The target is a type II toxin-antitoxin system RelE/ParE family toxin from Bacteroidota.

Target sequence: MHFKIKISSKAIEDIQLASRWYNQQKNELGNHFKISIKNQIEFLSKSPNAFSIKYKNIRCSPVSGFPFLIHYKLIKNKATIQILAIFHTSRNPSIWKKRSESK

Starting binder sequence: QYVFDLEKFKNPDQKKAMEELKSLVKKGKFKSPKNRERAEKLIEFLSPLIPPEDRGDFAEQMKDIKDLERFLSGADKLYELLNQ

Every structure and binding outcome here comes from computation, not from experiment.

What does V to E at binder position 3 do? The mutant is predicted to bind far more weakly. V3, on the binder's strand, rests against target K6, and with glutamate there the model finds no reliable placement for the binder. An opposite charge apparently cannot replace valine's nonpolar contact and preference for strands.

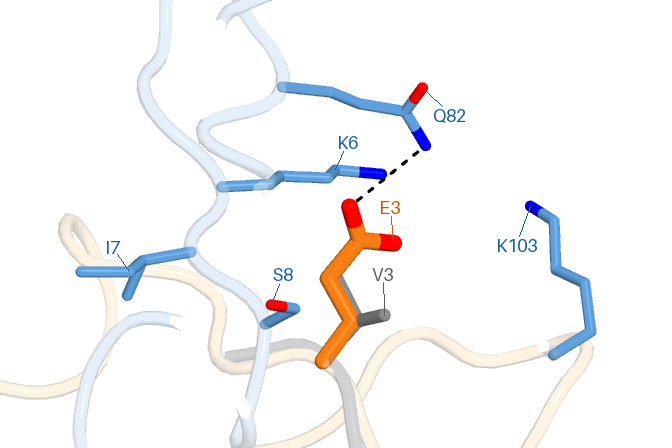
V to E at position 3 with target K6, I7, S8, Q82 and K103; close-ups show the old side chain gray, the new one orange and target residues blue. Dashes in these pictures mark polar contacts in a single prediction; the text follows the consensus of the predictions, so the two can differ.

How does E to Q at position 53 fare? It is predicted to be strongly deleterious. This binder loop residue loses its salt bridge to target K6, glutamine only grazes target K6 and K78, and the binder shifts. The side chains are similar in size, which points to the charge as what matters.

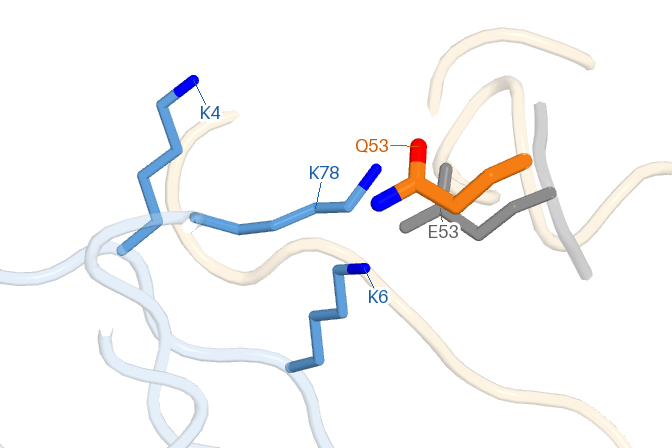
E to Q at position 53, with target K4, K6 and K78.

What about Y to F at position 2? This mutant is predicted to bind more tightly and becomes the current lead. The strand residue keeps its backbone hydrogen bonds to target S9 but no longer packs against it. These contacts do not explain why removing the hydroxyl helps.

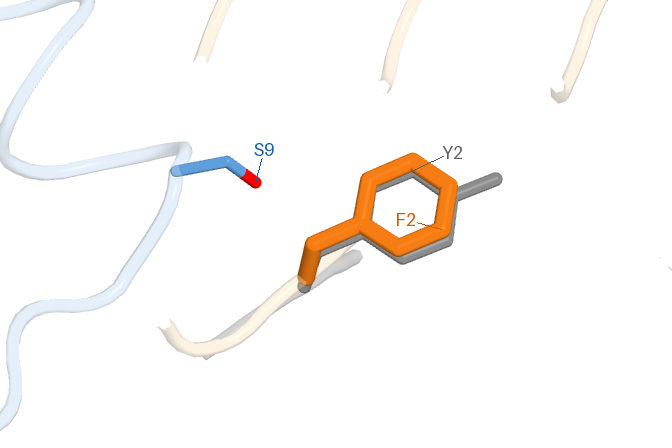
Y to F at position 2, with target S9.

What follows from E to R at position 53? By the model, the mutant is much less likely to bind than the current lead. Arginine gives up the salt bridge to target K6 and sits near target K78, probably repelling it. Salt bridges from binder D54 to target K6 and from binder E80 to target K34 also disappear.

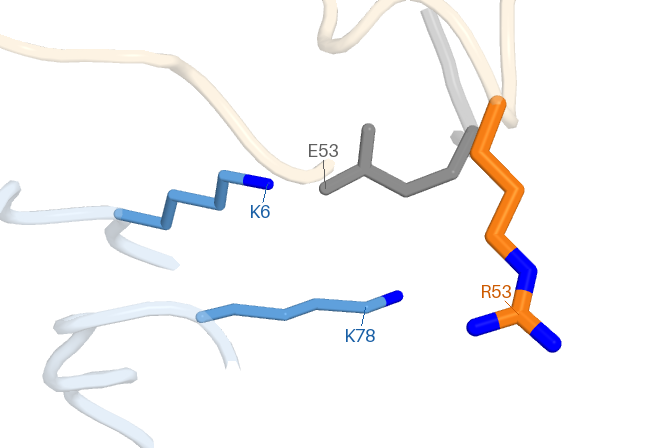
E to R at position 53, with target K6 and K78.

How does L to K at position 81 affect binding? Predicted binding is far weaker. L81, in the binder's fourth helix, lies against target K34, whereas the mutant has no dependable docking arrangement. A positive charge probably suits this spot beside a lysine poorly.

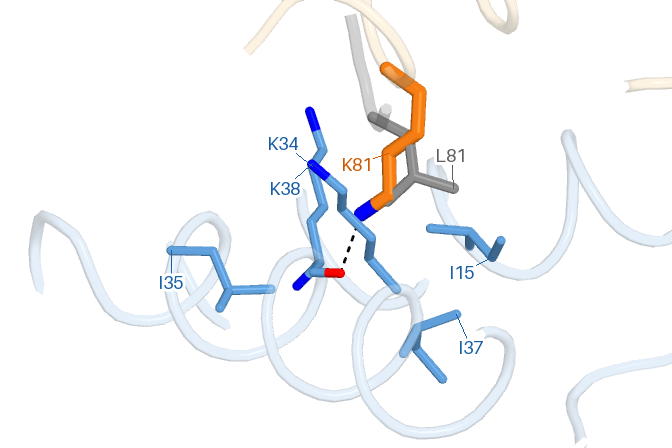
L to K at position 81, with target I15, K34, I35, I37 and K38.

What happens with Q to E at position 1? The mutation is predicted to be neutral and is not kept. The binder's first residue still touches target K10, and adds a hydrogen bond to target S8 and contact with target K103. Elsewhere, binder E80 loses its salt bridge to target K34. New contacts need not bring a net gain.

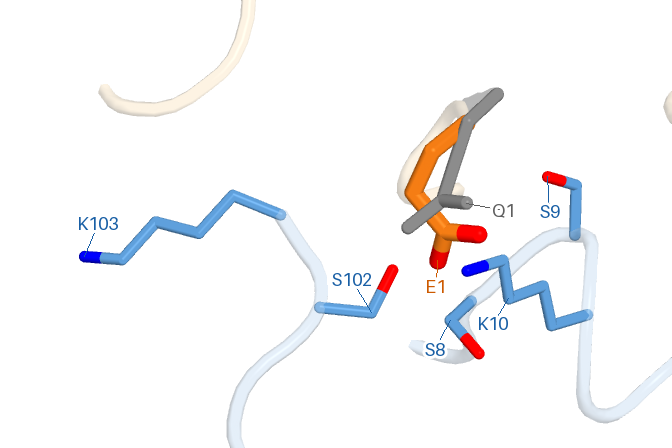
Q to E at position 1, with target S8, S9, K10, S102 and K103.

What comes of combining D to M at position 5, F to V at position 30 and F to A at position 58? Together they are predicted to be strongly deleterious, and no convincing complex emerges. In the current lead, binder D5 only brushes target I5, while F30 in a loop and F58 in the third helix make no lasting target contact. Shrinking aromatic residues might disturb the binder's own fold, but this mutant cannot separate the causes.

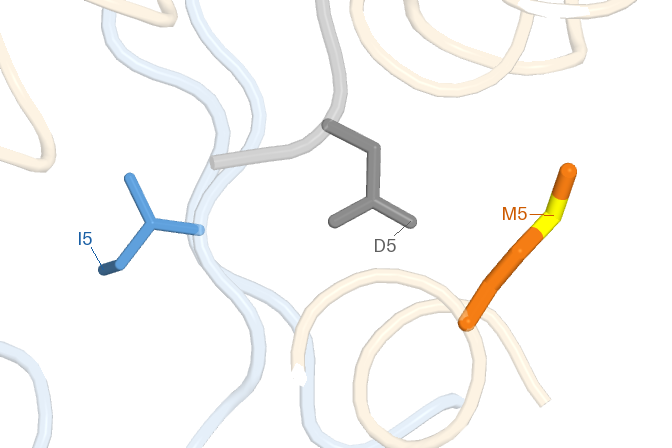
D to M at position 5, with the mutant overlaid on the earlier design's pose and target I5 drawn.

What does L to A at position 81 do? The mutant is predicted to bind much more weakly. Alanine makes no steady contact where leucine met target K34, and binder E80 loses its salt bridge to that lysine. Since no charge is added, the position seems to need nonpolar bulk.

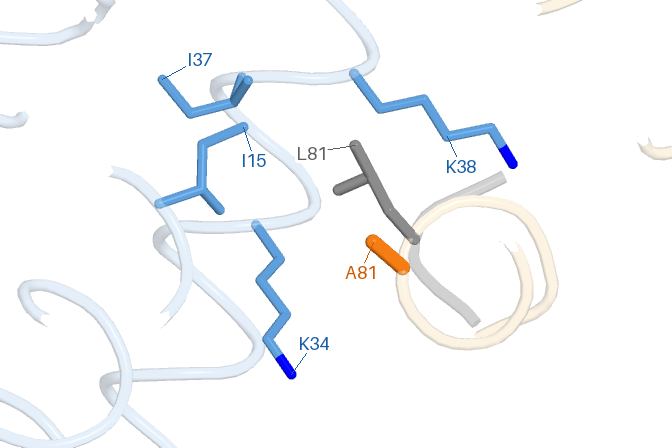
L to A at position 81, with target I15, K34, I37 and K38.

How does F to V at position 30 fare alone? Predicted binding is about unchanged, and the current lead stays. Neither residue holds a target contact, although the bridge from binder E80 to target K34 is lost again. The earlier triple mutant's decline therefore probably involves position 5, position 58 or the combination.

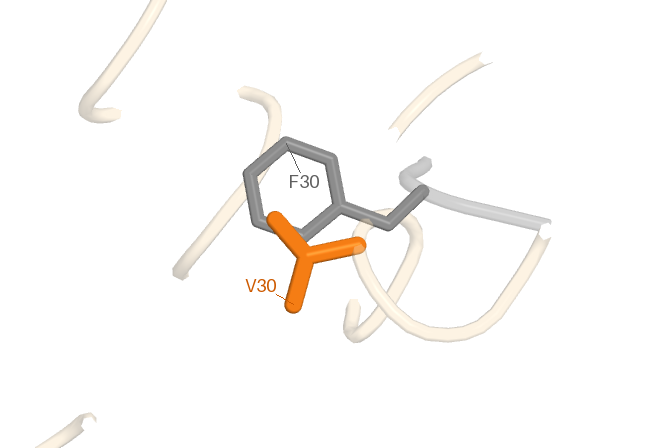
F to V at position 30, with no target residue near enough to draw.

What about L to V at position 6, G to S at position 74 and E to D at position 80? The set is predicted to be beneficial, and all three join F2 in the current lead. Just past the strand, V6 retains leucine's backbone hydrogen bond to target I5 and its packing against target I5 and I7. In the fourth helix, S74 grazes target S9 and I12, where glycine grazed only I12, and the shorter D80 loses the salt bridge to target K34. That bridge looks dispensable, but the contacts neither explain the gain nor single out a mutation.

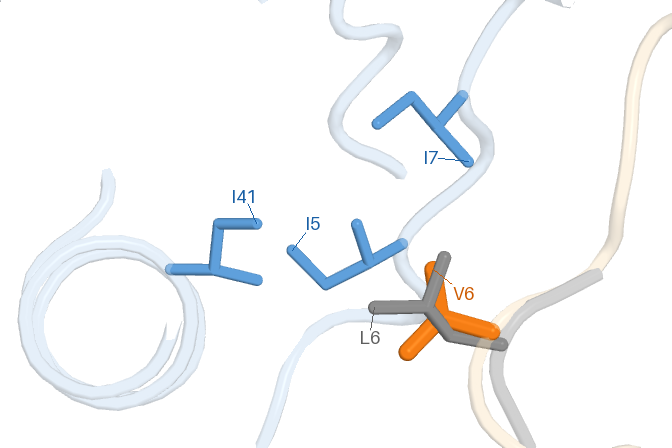
L to V at position 6, with target I5, I7 and I41.

What follows from F to L at position 2, V to K at position 6 and L to D at position 82? Binding becomes far less likely, by the model, which cannot place the mutant with confidence. In the current lead, the backbones of these residues hydrogen-bond to target S9, I5 and K38, respectively. Putting lysine against the nonpolar target I5 and I7 is a plausible cost, though any of the mutations could contribute.

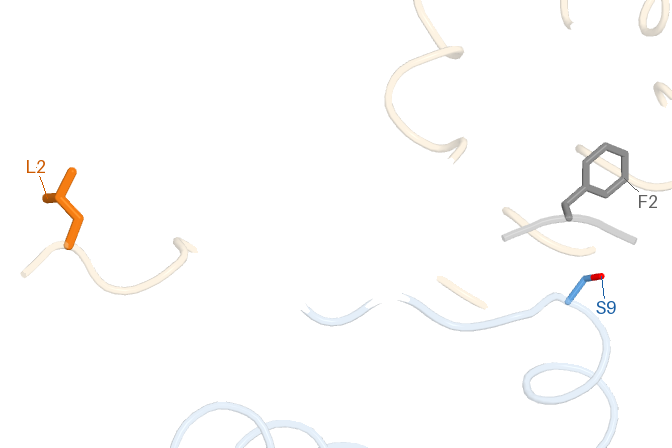
F to L at position 2, with the mutant overlaid on the earlier design's pose and target S9 drawn.

What happens with F to Y at position 2, V to L at position 6 and D to E at position 80? This mutant is predicted to bind more weakly. Y2 regains packing against target S9, L6 makes the same contacts as valine, and E80 does not recover its salt bridge. Binder D5 loses its packing and salt bridge with target K4, which may contribute. Only S74 now differs from the start, so it cannot alone account for the current lead's advantage.

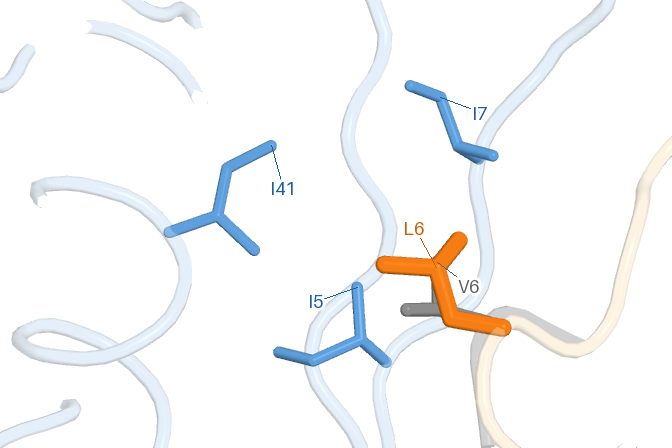
V to L at position 6, with target I5, I7 and I41.

How do F to Y at position 2, V to K at position 3 and E to D at position 53 act together? They are predicted to be strongly deleterious. Y2 preserves the backbone bonds to target S9, but K3 meets target S8 and Q82 instead of K6. D53 pairs with target K78, where glutamate bridged target K4 and K6. Lost contact around target K6 is a likely cause, though no mutation is isolated.

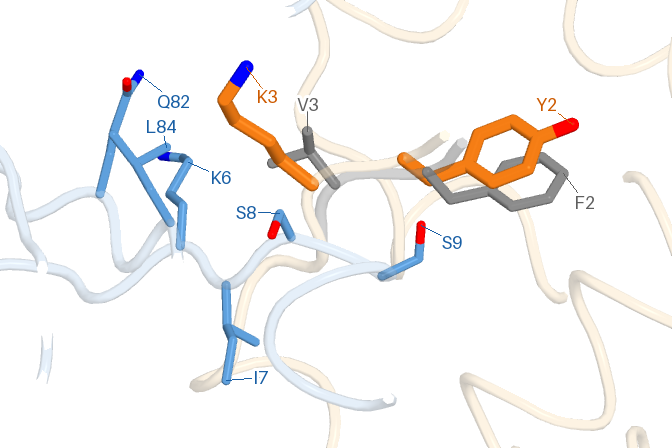
V to K at position 3 and F to Y at position 2, with target K6, I7, S8, S9, Q82 and L84.

What does F to K at position 4 do? The model makes this mutant much less likely to bind. Binder F4 pairs its backbone with target I7 and lays its ring against target I12, while lysine leaves the binder without a reliable position. This nonpolar patch is probably a poor home for a charge.

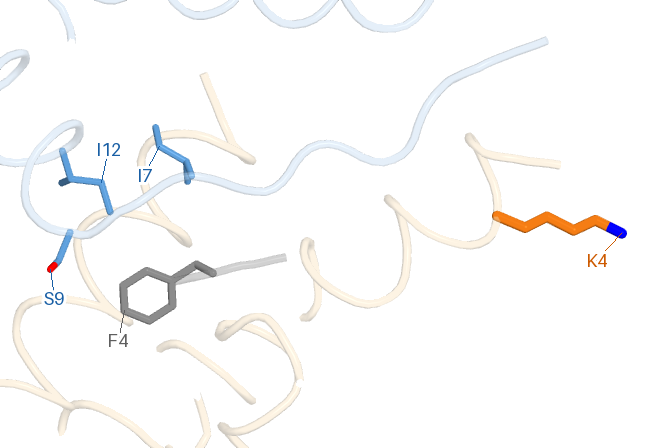
F to K at position 4, overlaid on the earlier design's pose, with target I7, S9 and I12.

What comes of Q to P at position 1, V to D at position 3 and L to F at position 81? Weaker binding is predicted. P1 loses the hydrogen bond to target K10, and D3 loses the packing against target K6. F81 keeps target I15 and K34, reaches I37 and K38, and forms a backbone hydrogen bond to K38 as binder L82 loses its own. Losses near the strand may outweigh this broader contact, but the effect of F81 alone is unknown.

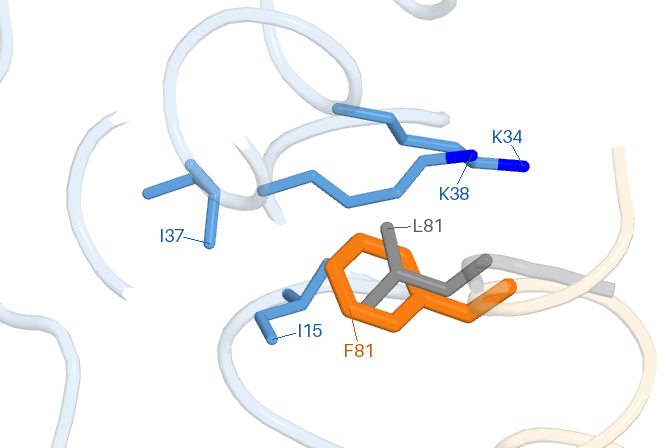
L to F at position 81, with target I15, K34, I37 and K38.

What about Q to R at position 1, L to V at position 81 and Q to P at position 84? The combination is predicted to be deleterious. R1 leaves target K10 and only skims S9, V81 keeps target K34 but loses I15, and the terminal P84 trades target K34 for I35. Charge repulsion at position 1 and shorter reach at position 81 are both possible causes.

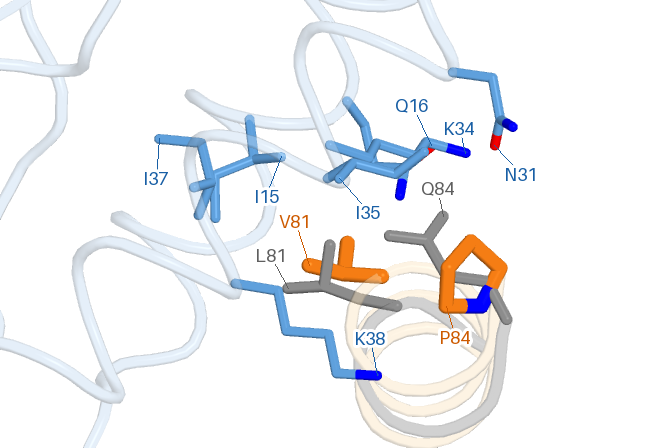
L to V at position 81 and Q to P at position 84, with target I15, Q16, N31, K34, I35, I37 and K38.

How does F to S at position 4 fare? The mutant is predicted to bind far more weakly, and its placement is uncertain. Serine could in principle keep the backbone bond to target I7, so the loss suggests that the ring's contact with target I12 matters too.

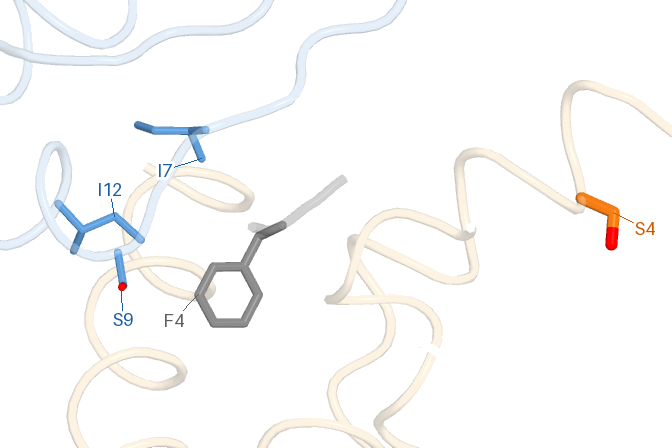
F to S at position 4, overlaid on the earlier design's pose, with target I7, S9 and I12.

What happens with F to L at position 4? Predicted binding weakens, though less than with lysine or serine. Leucine keeps the backbone bond to target I7 but loses the packing against target I12. Binder F2 and K77 gain packing with target S9 and I12, respectively, while binder D5 and L81 lose theirs with target K4 and I15. A smaller nonpolar side chain seems only a partial substitute for the ring.

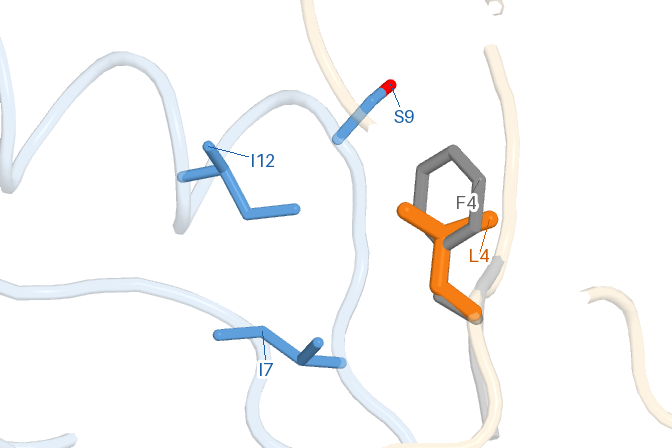
F to L at position 4, with target I7, S9 and I12.

The best design overall is the current lead, carrying Y to F at position 2, L to V at position 6, G to S at position 74 and E to D at position 80. It is predicted to bind far more tightly than the start, with a confidently modelled interface.

Final binder sequence: QFVFDVEKFKNPDQKKAMEELKSLVKKGKFKSPKNRERAEKLIEFLSPLIPPEDRGDFAEQMKDIKDLERFLSSADKLYDLLNQ

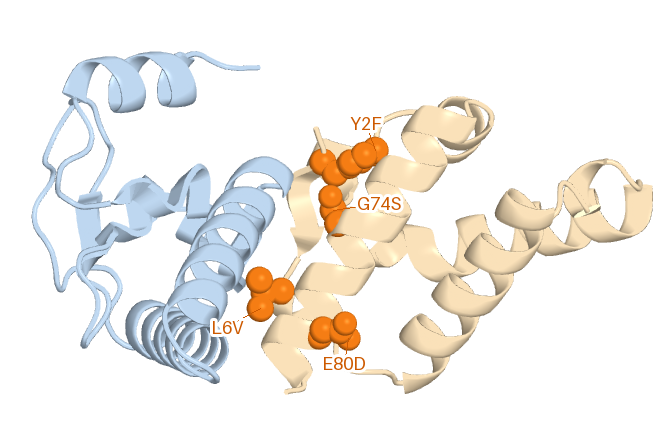
The whole final complex, with the target pale blue, the binder pale orange and side chains that differ from the start as orange spheres.

The predictions favor a binder whose positions 2, 4 and 6 pair backbone to backbone with target S9, I7 and I5. Along this stretch they prefer phenylalanine over tyrosine at position 2, valine at position 3 against target K6, and phenylalanine at position 4 against target I12. Position 6 appears to suit a nonpolar residue beside target I5 and I7.

They also favor acidic binder residues D5, E53 and D54 facing target K4 and K6, particularly glutamate at position 53. On the fourth helix, binder L78 covers target I7 and I12, and position 81 calls for a large nonpolar side chain against target I15 and K34, while a salt bridge from position 80 appears optional. The predictions argue against adding charge at positions 3, 4 or 81, shrinking positions 4 or 81, and neutralizing or reversing the charge at position 53.